The target is a flavodoxin-like fold domain-containing protein from the Terrabacteria group.

Target sequence: MTTTVLVFHPDISTSRVNAALAKAAEATTGVEVRDLYKLYPDFTIDIGTEQKTLEAADRIVFQFPMYWYSTPPLLKKWQDDVLTYGWAYGSTGKALNGKELGIAVSPGSPGEKYQRDGSYHYTVTELLRPLQAVSNLIGTRYVTPFITAGSMSLGTDDLTAQAAAYQTWLTSELGTVGELE

Starting binder sequence: GLSESGMSEEDLEEFERLVEEYPLPYEVRDALQQRAAAFIEENGLTSEQADALYRAQAEMFEKRFPGYPH

Backbone model:
Amino acid sequence: MTTTVLVFHPDISTSRVNAALAKAAEATTGVEVRDLYKLYPDFTIDIGTEQKTLEAADRIVFQFPMYWYSTPPLLKKWQDDVLTYGWAYGSTGKALNGKELGIAVSPGSPGEKYQRDGSYHYTVTELLRPLQAVSNLIGTRYVTPFITAGSMSLGTDDLTAQAAAYQTWLTSELGTVGELE
Amino acid sequence: GLSESGMSEEDLEEFERLVEEYPLPYEVRDALQQRAAAFIEENGLTSEQADALYRAQAEMFEKRFPGYPH
Repeated sequence: MTTTVLVFHPDISTSRVNAALAKAAEATTGVEVRDLYKLYPDFTIDIGTEQKTLEAADRIVFQFPMYWYSTPPLLKKWQDDVLTYGWAYGSTGKALNGKELGIAVSPGSPGEKYQRDGSYHYTVTELLRPLQAVSNLIGTRYVTPFITAGSMSLGTDDLTAQAAAYQTWLTSELGTVGELE
Repeated sequence: GLSESGMSEEDLEEFERLVEEYPLPYEVRDALQQRAAAFIEENGLTSEQADALYRAQAEMFEKRFPGYPH
């Protein structure tokens, strides 16, 4: 199995959590890591290169910090540019069919805020629902998200444990998420 | 708190200045995270002290940008 991690952090060198996760991924056999903001700092995406990269992968991973309950802007641009009609979706768009889509998201706020009874009112899984909708349209299997909440205050031992768990999540068989979970 | 991290009053003042240095939340977050990591390494903080520092800088961030969803 080949896993391709697309990292969407504006400057990964400034991120303790995203850097640690990317480093752990790079050290994992069968995992390729691409830093999209470094490749496309001007938001001019090479569609052909991205599509070839996705075709070679069995598991596609979006790794990003949470911005306003959602993604950094380059990931939105990337979806709009790369997931073209007749390639990713539409009656002939089957290039990604049967591949897996995984989300590795790191909210800065504590996990208890992302609860139905927390101050943000929605779980992270619920807030990722638009990406699950994308996965359904492009025919990928949407695997259980990898969530690193409280990333701004995460303890050193917890970060080490999370990085090790990430290596397992990138390479092991994973379940899916129900549409109403 | 910050006192649990072994931070002097001068070090505390540096973090307080850093919190106010940038207008945008993600700039402040990134600056705080980088400075905390450097401080831990420069001063040889224990894991317990480092964890206290990361919690403290996260609290400073929340105080500056209350309710900012990140």

Every structure and binding effect described here is computed, so each is a plausible estimate rather than a measurement.

What happens when the starting binder takes the swaps R29I/P69L/H70Q?

Result: Predicted binding is greatly reduced, and the start remains the working design. Before the swaps, binder R29 rests against target M152, while the binder's tail grips target loops: P69 meets W68, Y69 and Y120, and H70 pairs its backbone with G108 and S109. The variant cannot be placed reliably on the target. A disrupted tail is a plausible cause, but no swap is tested alone.

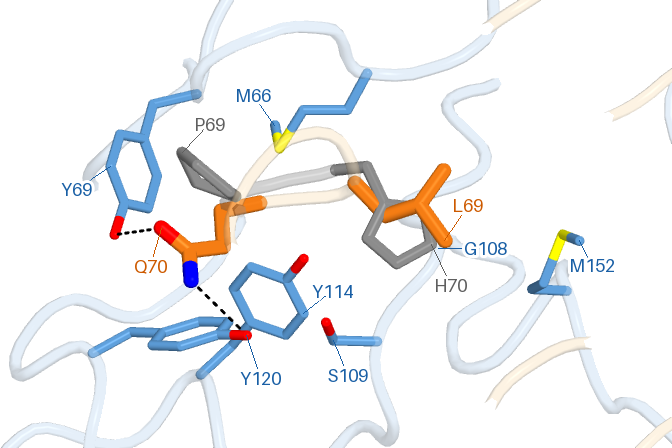
H70Q and P69L near target Y69, G108, S109 and Y120, with old side chains in gray, new ones in orange and target residues in blue. These views use one predicted model apiece and draw its polar contacts as dashes; the text counts only contacts that most of the models share.

What does S47N do in the binder's third helix?

Result: It brings a predicted gain and enters the working design. Serine has no lasting target contact, whereas asparagine lies against target T156, probably because its longer side chain reaches farther. The gain comes even though binder Q34 loses touch with target T14.

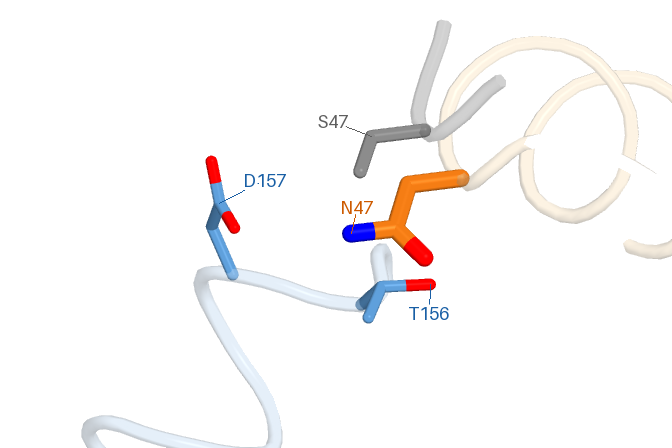
S47N beside target T156 and D157.

How does A50G/F61W, also in the third helix, fare?

Result: Predicted binding is essentially unchanged, and neither swap is kept. Binder position 50 makes no steady contact either way, and tryptophan at 61 meets target M152 as phenylalanine does. Elsewhere, gains and losses may cancel: for example, binder Y26 settles against target Y67, while binder Q57 lets go of target M152.

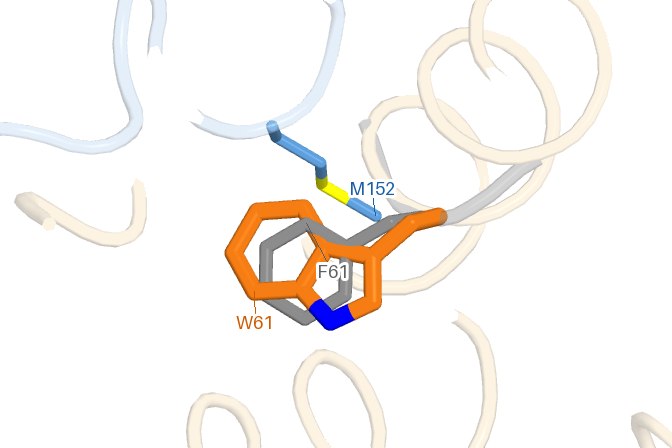
F61W next to target M152.

What follows from R55L/E62N, which removes two charges from that helix?

Result: Predicted affinity is lower, so the working design stands. Leucine at 55 only grazes target S153, like the arginine before it, but asparagine at 62 loses the salt bridge to target K113. Binder P69 and H70 also give up some backbone hydrogen bonds. The missing charge pair is a likely contributor, though the variant does not isolate it.

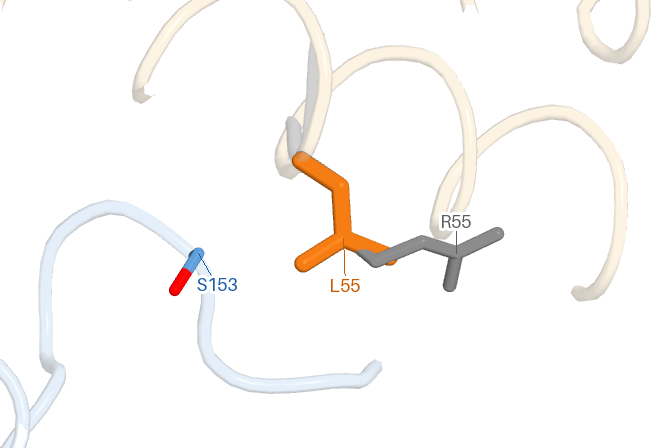
R55L beside target S153.

What if D51R/H70K places positive charges in the third helix and the tail?

Result: The calculation strongly disfavors the pair, which is dropped. In the working design, D51 sits against target G155 and hydrogen-bonds to both the backbone and side chain of target T156, while H70 nestles against target G108, S109 and M152. No dependable pose emerges for the variant. Aspartate suits a helix start such as target T156, where it can accept a backbone hydrogen bond. Arginine's side chain cannot, although H70K may share the blame.

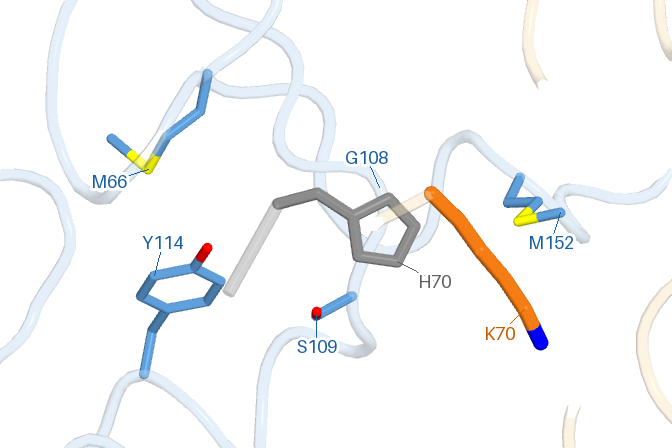
H70K, with the variant overlaid on the earlier design's pose, near target G108, S109, Y114 and M152.

How does the binder respond to Q33E/P69V, in its second helix and tail?

Result: There is a large predicted loss, and the variant is set aside. Binder Q33 normally touches target M152 and hydrogen-bonds to its backbone, while binder P69 lies among the target's aromatic rings. The new binding arrangement is too uncertain to read. Valine lacks the ring with which proline restrains the backbone, so the tail may loosen, but the two swaps cannot be separated here.

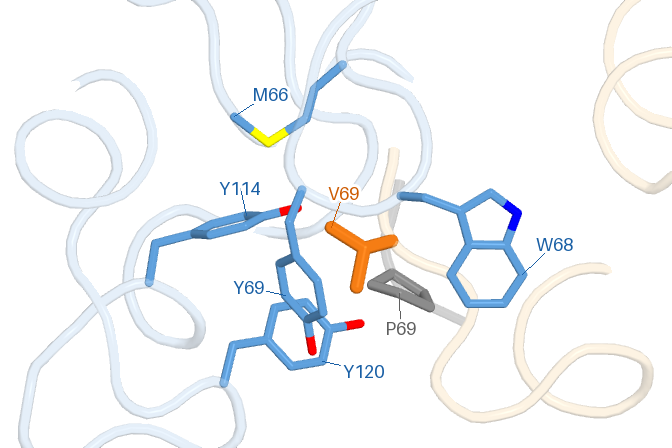
P69V among target M66, W68, Y69, Y114 and Y120.

What comes of exchanging aromatic rings in the second and third helices with Y26H/Y54W?

Result: Predicted binding is improved, and both swaps are carried forward. Neither residue at binder position 26 holds a target contact. Tryptophan at 54 keeps tyrosine's contact with target R16 and adds target S153, and binder N47 gains a hydrogen bond to target D157. Aromatic faces pair well with arginine, and the broader ring may cover this patch better, though Y26H could also contribute.

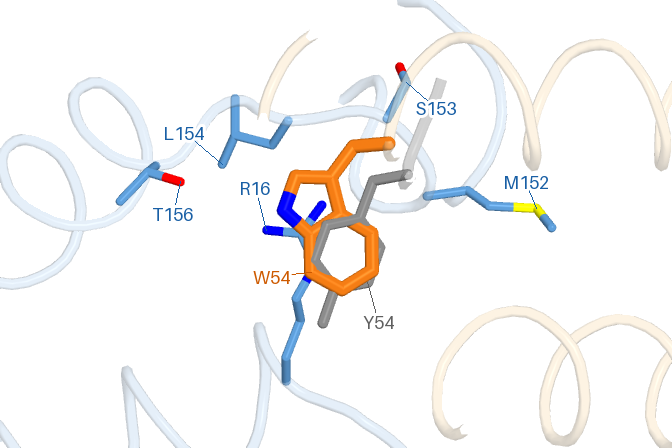
Y54W near target R16, M152, S153, L154 and T156.

What is the effect of adding acidic residues to the third helix and tail with R55E/A58D/G67D?

Result: The variant is disfavored by the calculation and is not kept. Binder position 55 still skims target S153, D58 retains alanine's contacts with target M152 and S153, and D67 loses glycine's faint contact with target Y120. Binder P69 also loses its backbone bond to target W68, and binder H70 leaves target M152. A carboxylate may be costly beside nonpolar methionine, or replacing glycine may strain the tail.

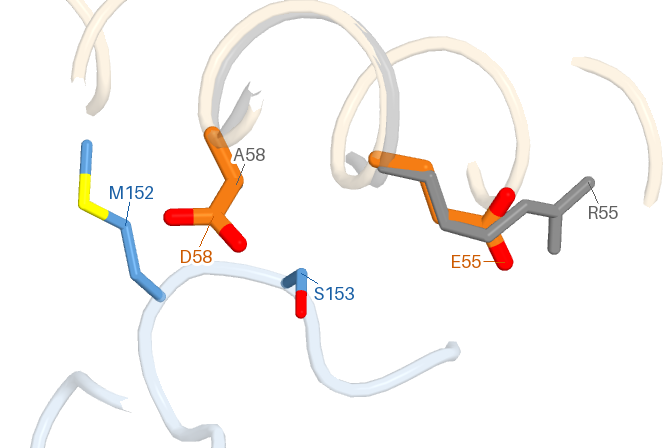
A58D and R55E beside target M152 and S153.

How do the larger side chains of Q33R/D51Y affect the design?

Result: Predicted affinity is far lower, and the working design stays as it is. The swaps replace the side chains that hydrogen-bond to the target backbone at M152 and T156. Without a trustworthy pose, the new contacts are unknown. Crowding is possible at either site, and another large loss involving binder D51 hints that this aspartate matters.

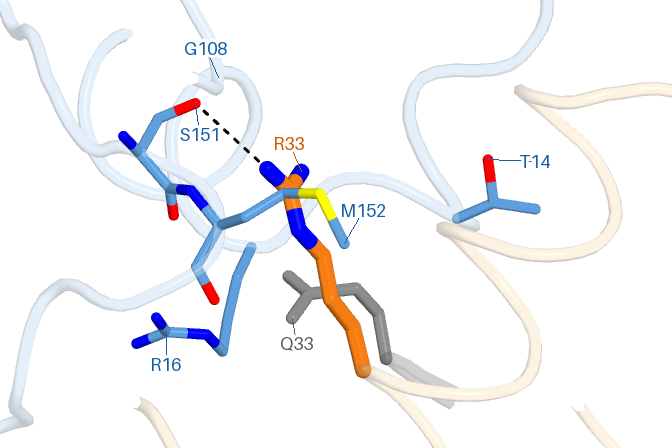
Q33R near target T14, R16, S151 and M152.

What about E21S/Q34K/A56V, one swap in each helix?

Result: The calculation favors this variant, which becomes the working design. Binder positions 21 and 56 have no persistent target contact before or after, and lysine at 34 leans on target T14 just as glutamine does. Binder N47 even loses its hydrogen bond to target D157. The contacts do not explain the gain.

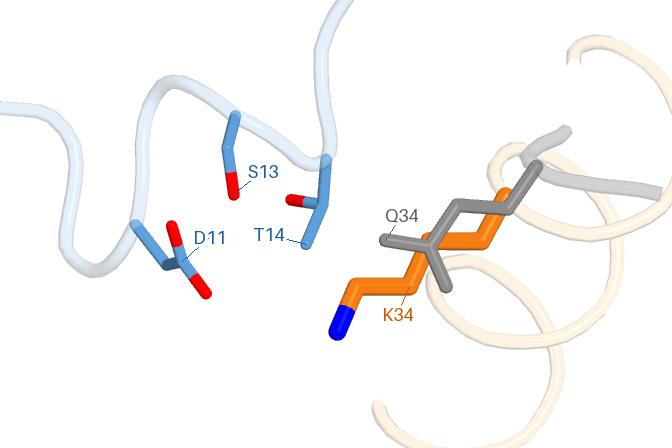
Q34K alongside target D11, S13 and T14.

What happens when D51T/E62L replaces two acids in the third helix?

Result: Predicted binding is sharply reduced, so both acids stay. Threonine at 51 still touches target G155 but loses the hydrogen bonds to target T156. Leucine at 62 merely brushes target P110 and K113, with no salt bridge, and the tail sheds some packing. Both sites seem to need polar interactions that simple contact cannot replace, though their shares of the loss are unknown.

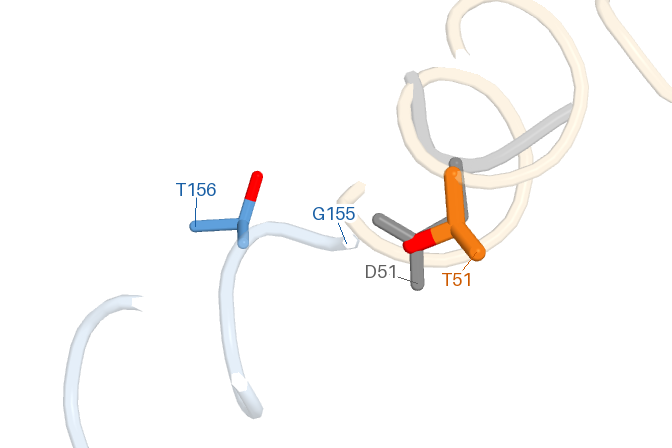
D51T beside target G155 and T156.

What does Q33M do on its own?

Result: Predicted affinity is about level, and glutamine is retained. Methionine keeps the contact with target M152 but cannot make glutamine's hydrogen bond to its backbone. That bond therefore appears dispensable, at least when a nonpolar side chain of similar length fills the space.

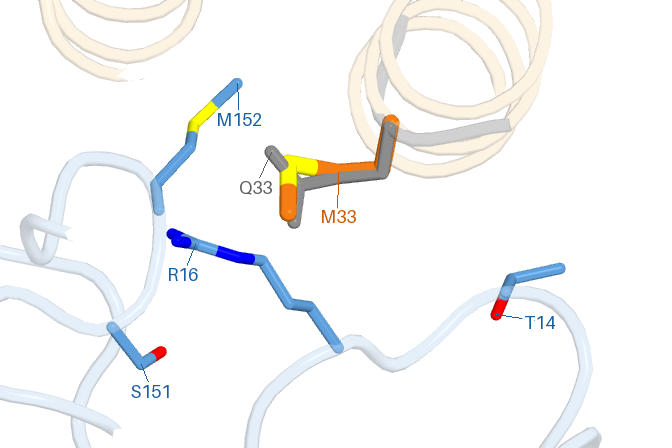
Q33M near target T14, R16, S151 and M152.

How does E48K/F61L/H70F, spanning the third helix and tail, compare?

Result: It gives a predicted loss and is left behind. Binder position 48 makes no regular contact with either charge. Leucine at 61 scarcely reaches target M152, while phenylalanine at 70 preserves much of histidine's packing and backbone bonding. Binder Q33 and Q57 also stop packing against target M152, and the salt bridge from binder E62 to target K113 disappears. Thinner cover around the methionine may explain the loss.

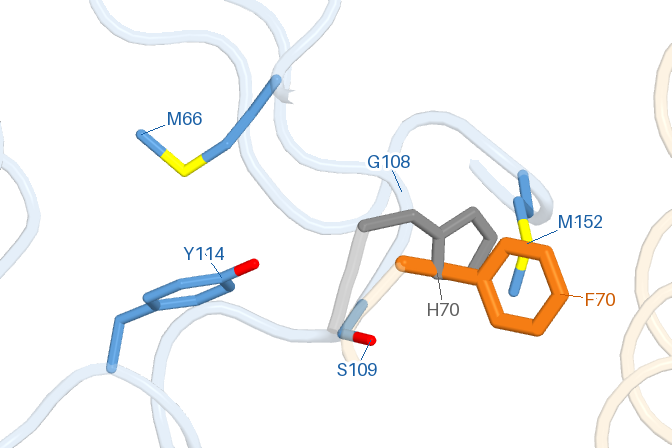
H70F among target M66, G108, S109, Y114 and M152.

And what if that tail swap comes as part of Q33E/W54Y/H70F?

Result: Predicted binding is practically unchanged, and the working design carries on without these swaps. Binder E33 trades target M152 for a hydrogen bond to the backbone of target R16, Y54 keeps tryptophan's contacts, and F70 reproduces histidine's. Binder R29 and D30 gain hydrogen bonds to target S151 and T14, respectively. The earlier losses with Q33E and H70F may thus owe more to their companion swaps, although compensation here is possible.

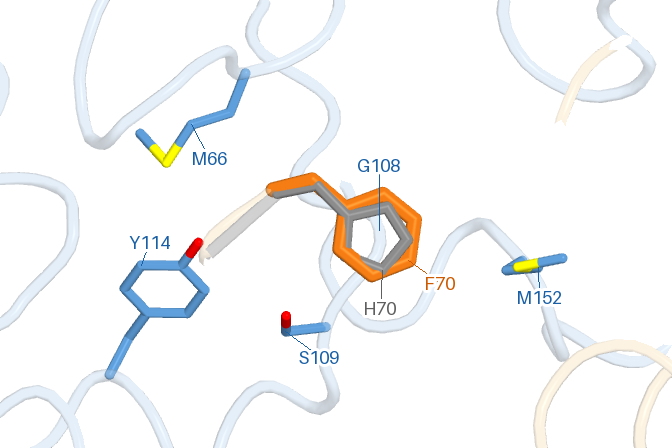
H70F with target G108, S109, Y114 and M152 around it.

What does R55M/G67L/P69E do to the third helix and tail?

Result: The predicted loss is large, and the variant is discarded. Binder positions 55 and 67 remain in only glancing contact with target S153 and Y120, respectively. Glutamate at 69 finds hydrogen bonds to target S109 and Y114 but abandons proline's packing and backbone bond with target W68. Its binder neighbors Y68 and H70 lose backbone bonds too. A flexible, charged residue probably fits this aromatic site poorly.

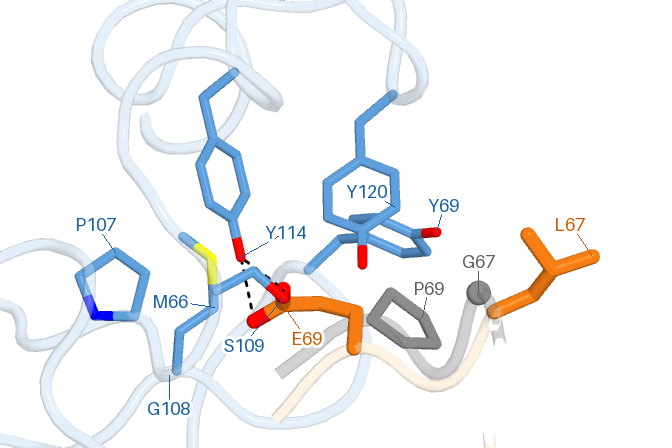
P69E and G67L near target Y69, S109, Y114 and Y120.

The best design overall carries E21S/Y26H/Q34K/S47N/Y54W/A56V. The calculation favors it far above the start and models its interface with confidence.

Final binder sequence: GLSESGMSEEDLEEFERLVESYPLPHEVRDALQKRAAAFIEENGLTNEQADALWRVQAEMFEKRFPGYPH

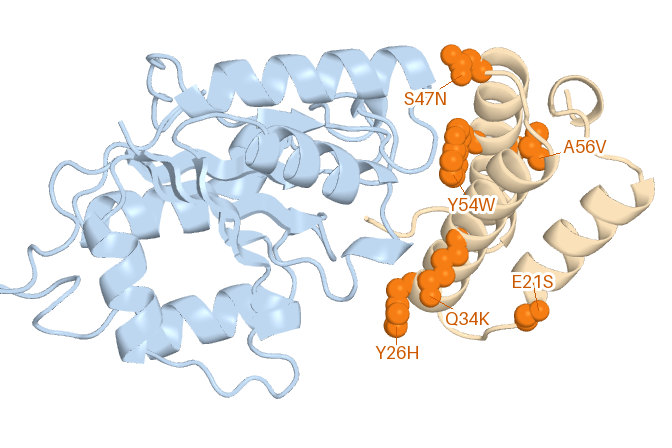
The whole final complex, with the target in pale blue, the binder in pale orange and side chains that differ from the start as orange spheres.

Against this target, the predictions favor a binder that surrounds target M152 and lays its tail along the nearby loops. Binder R29, Q33, Q57, A58, F61 and H70 enclose the methionine. A large aromatic residue appears to suit position 61 and a small uncharged one position 58, while 33 accepts glutamine or methionine. In the tail, binder Y68 and a rigid P69 meet the target's aromatic rings. Position 70 bonds mainly through its backbone, and phenylalanine can stand in for histidine in at least one setting.

Around this core, the predictions favor binder D51 and N47 at target T156, binder E62 opposite target K113, and tryptophan or tyrosine at 54 against target R16, with binder D30 and K34 resting on target T14. They argue against replacing binder D51 or P69, neutralizing E62, shrinking F61 or putting a charge at 58. Because these cautions come from combined swaps, each remains an inference about predicted binding.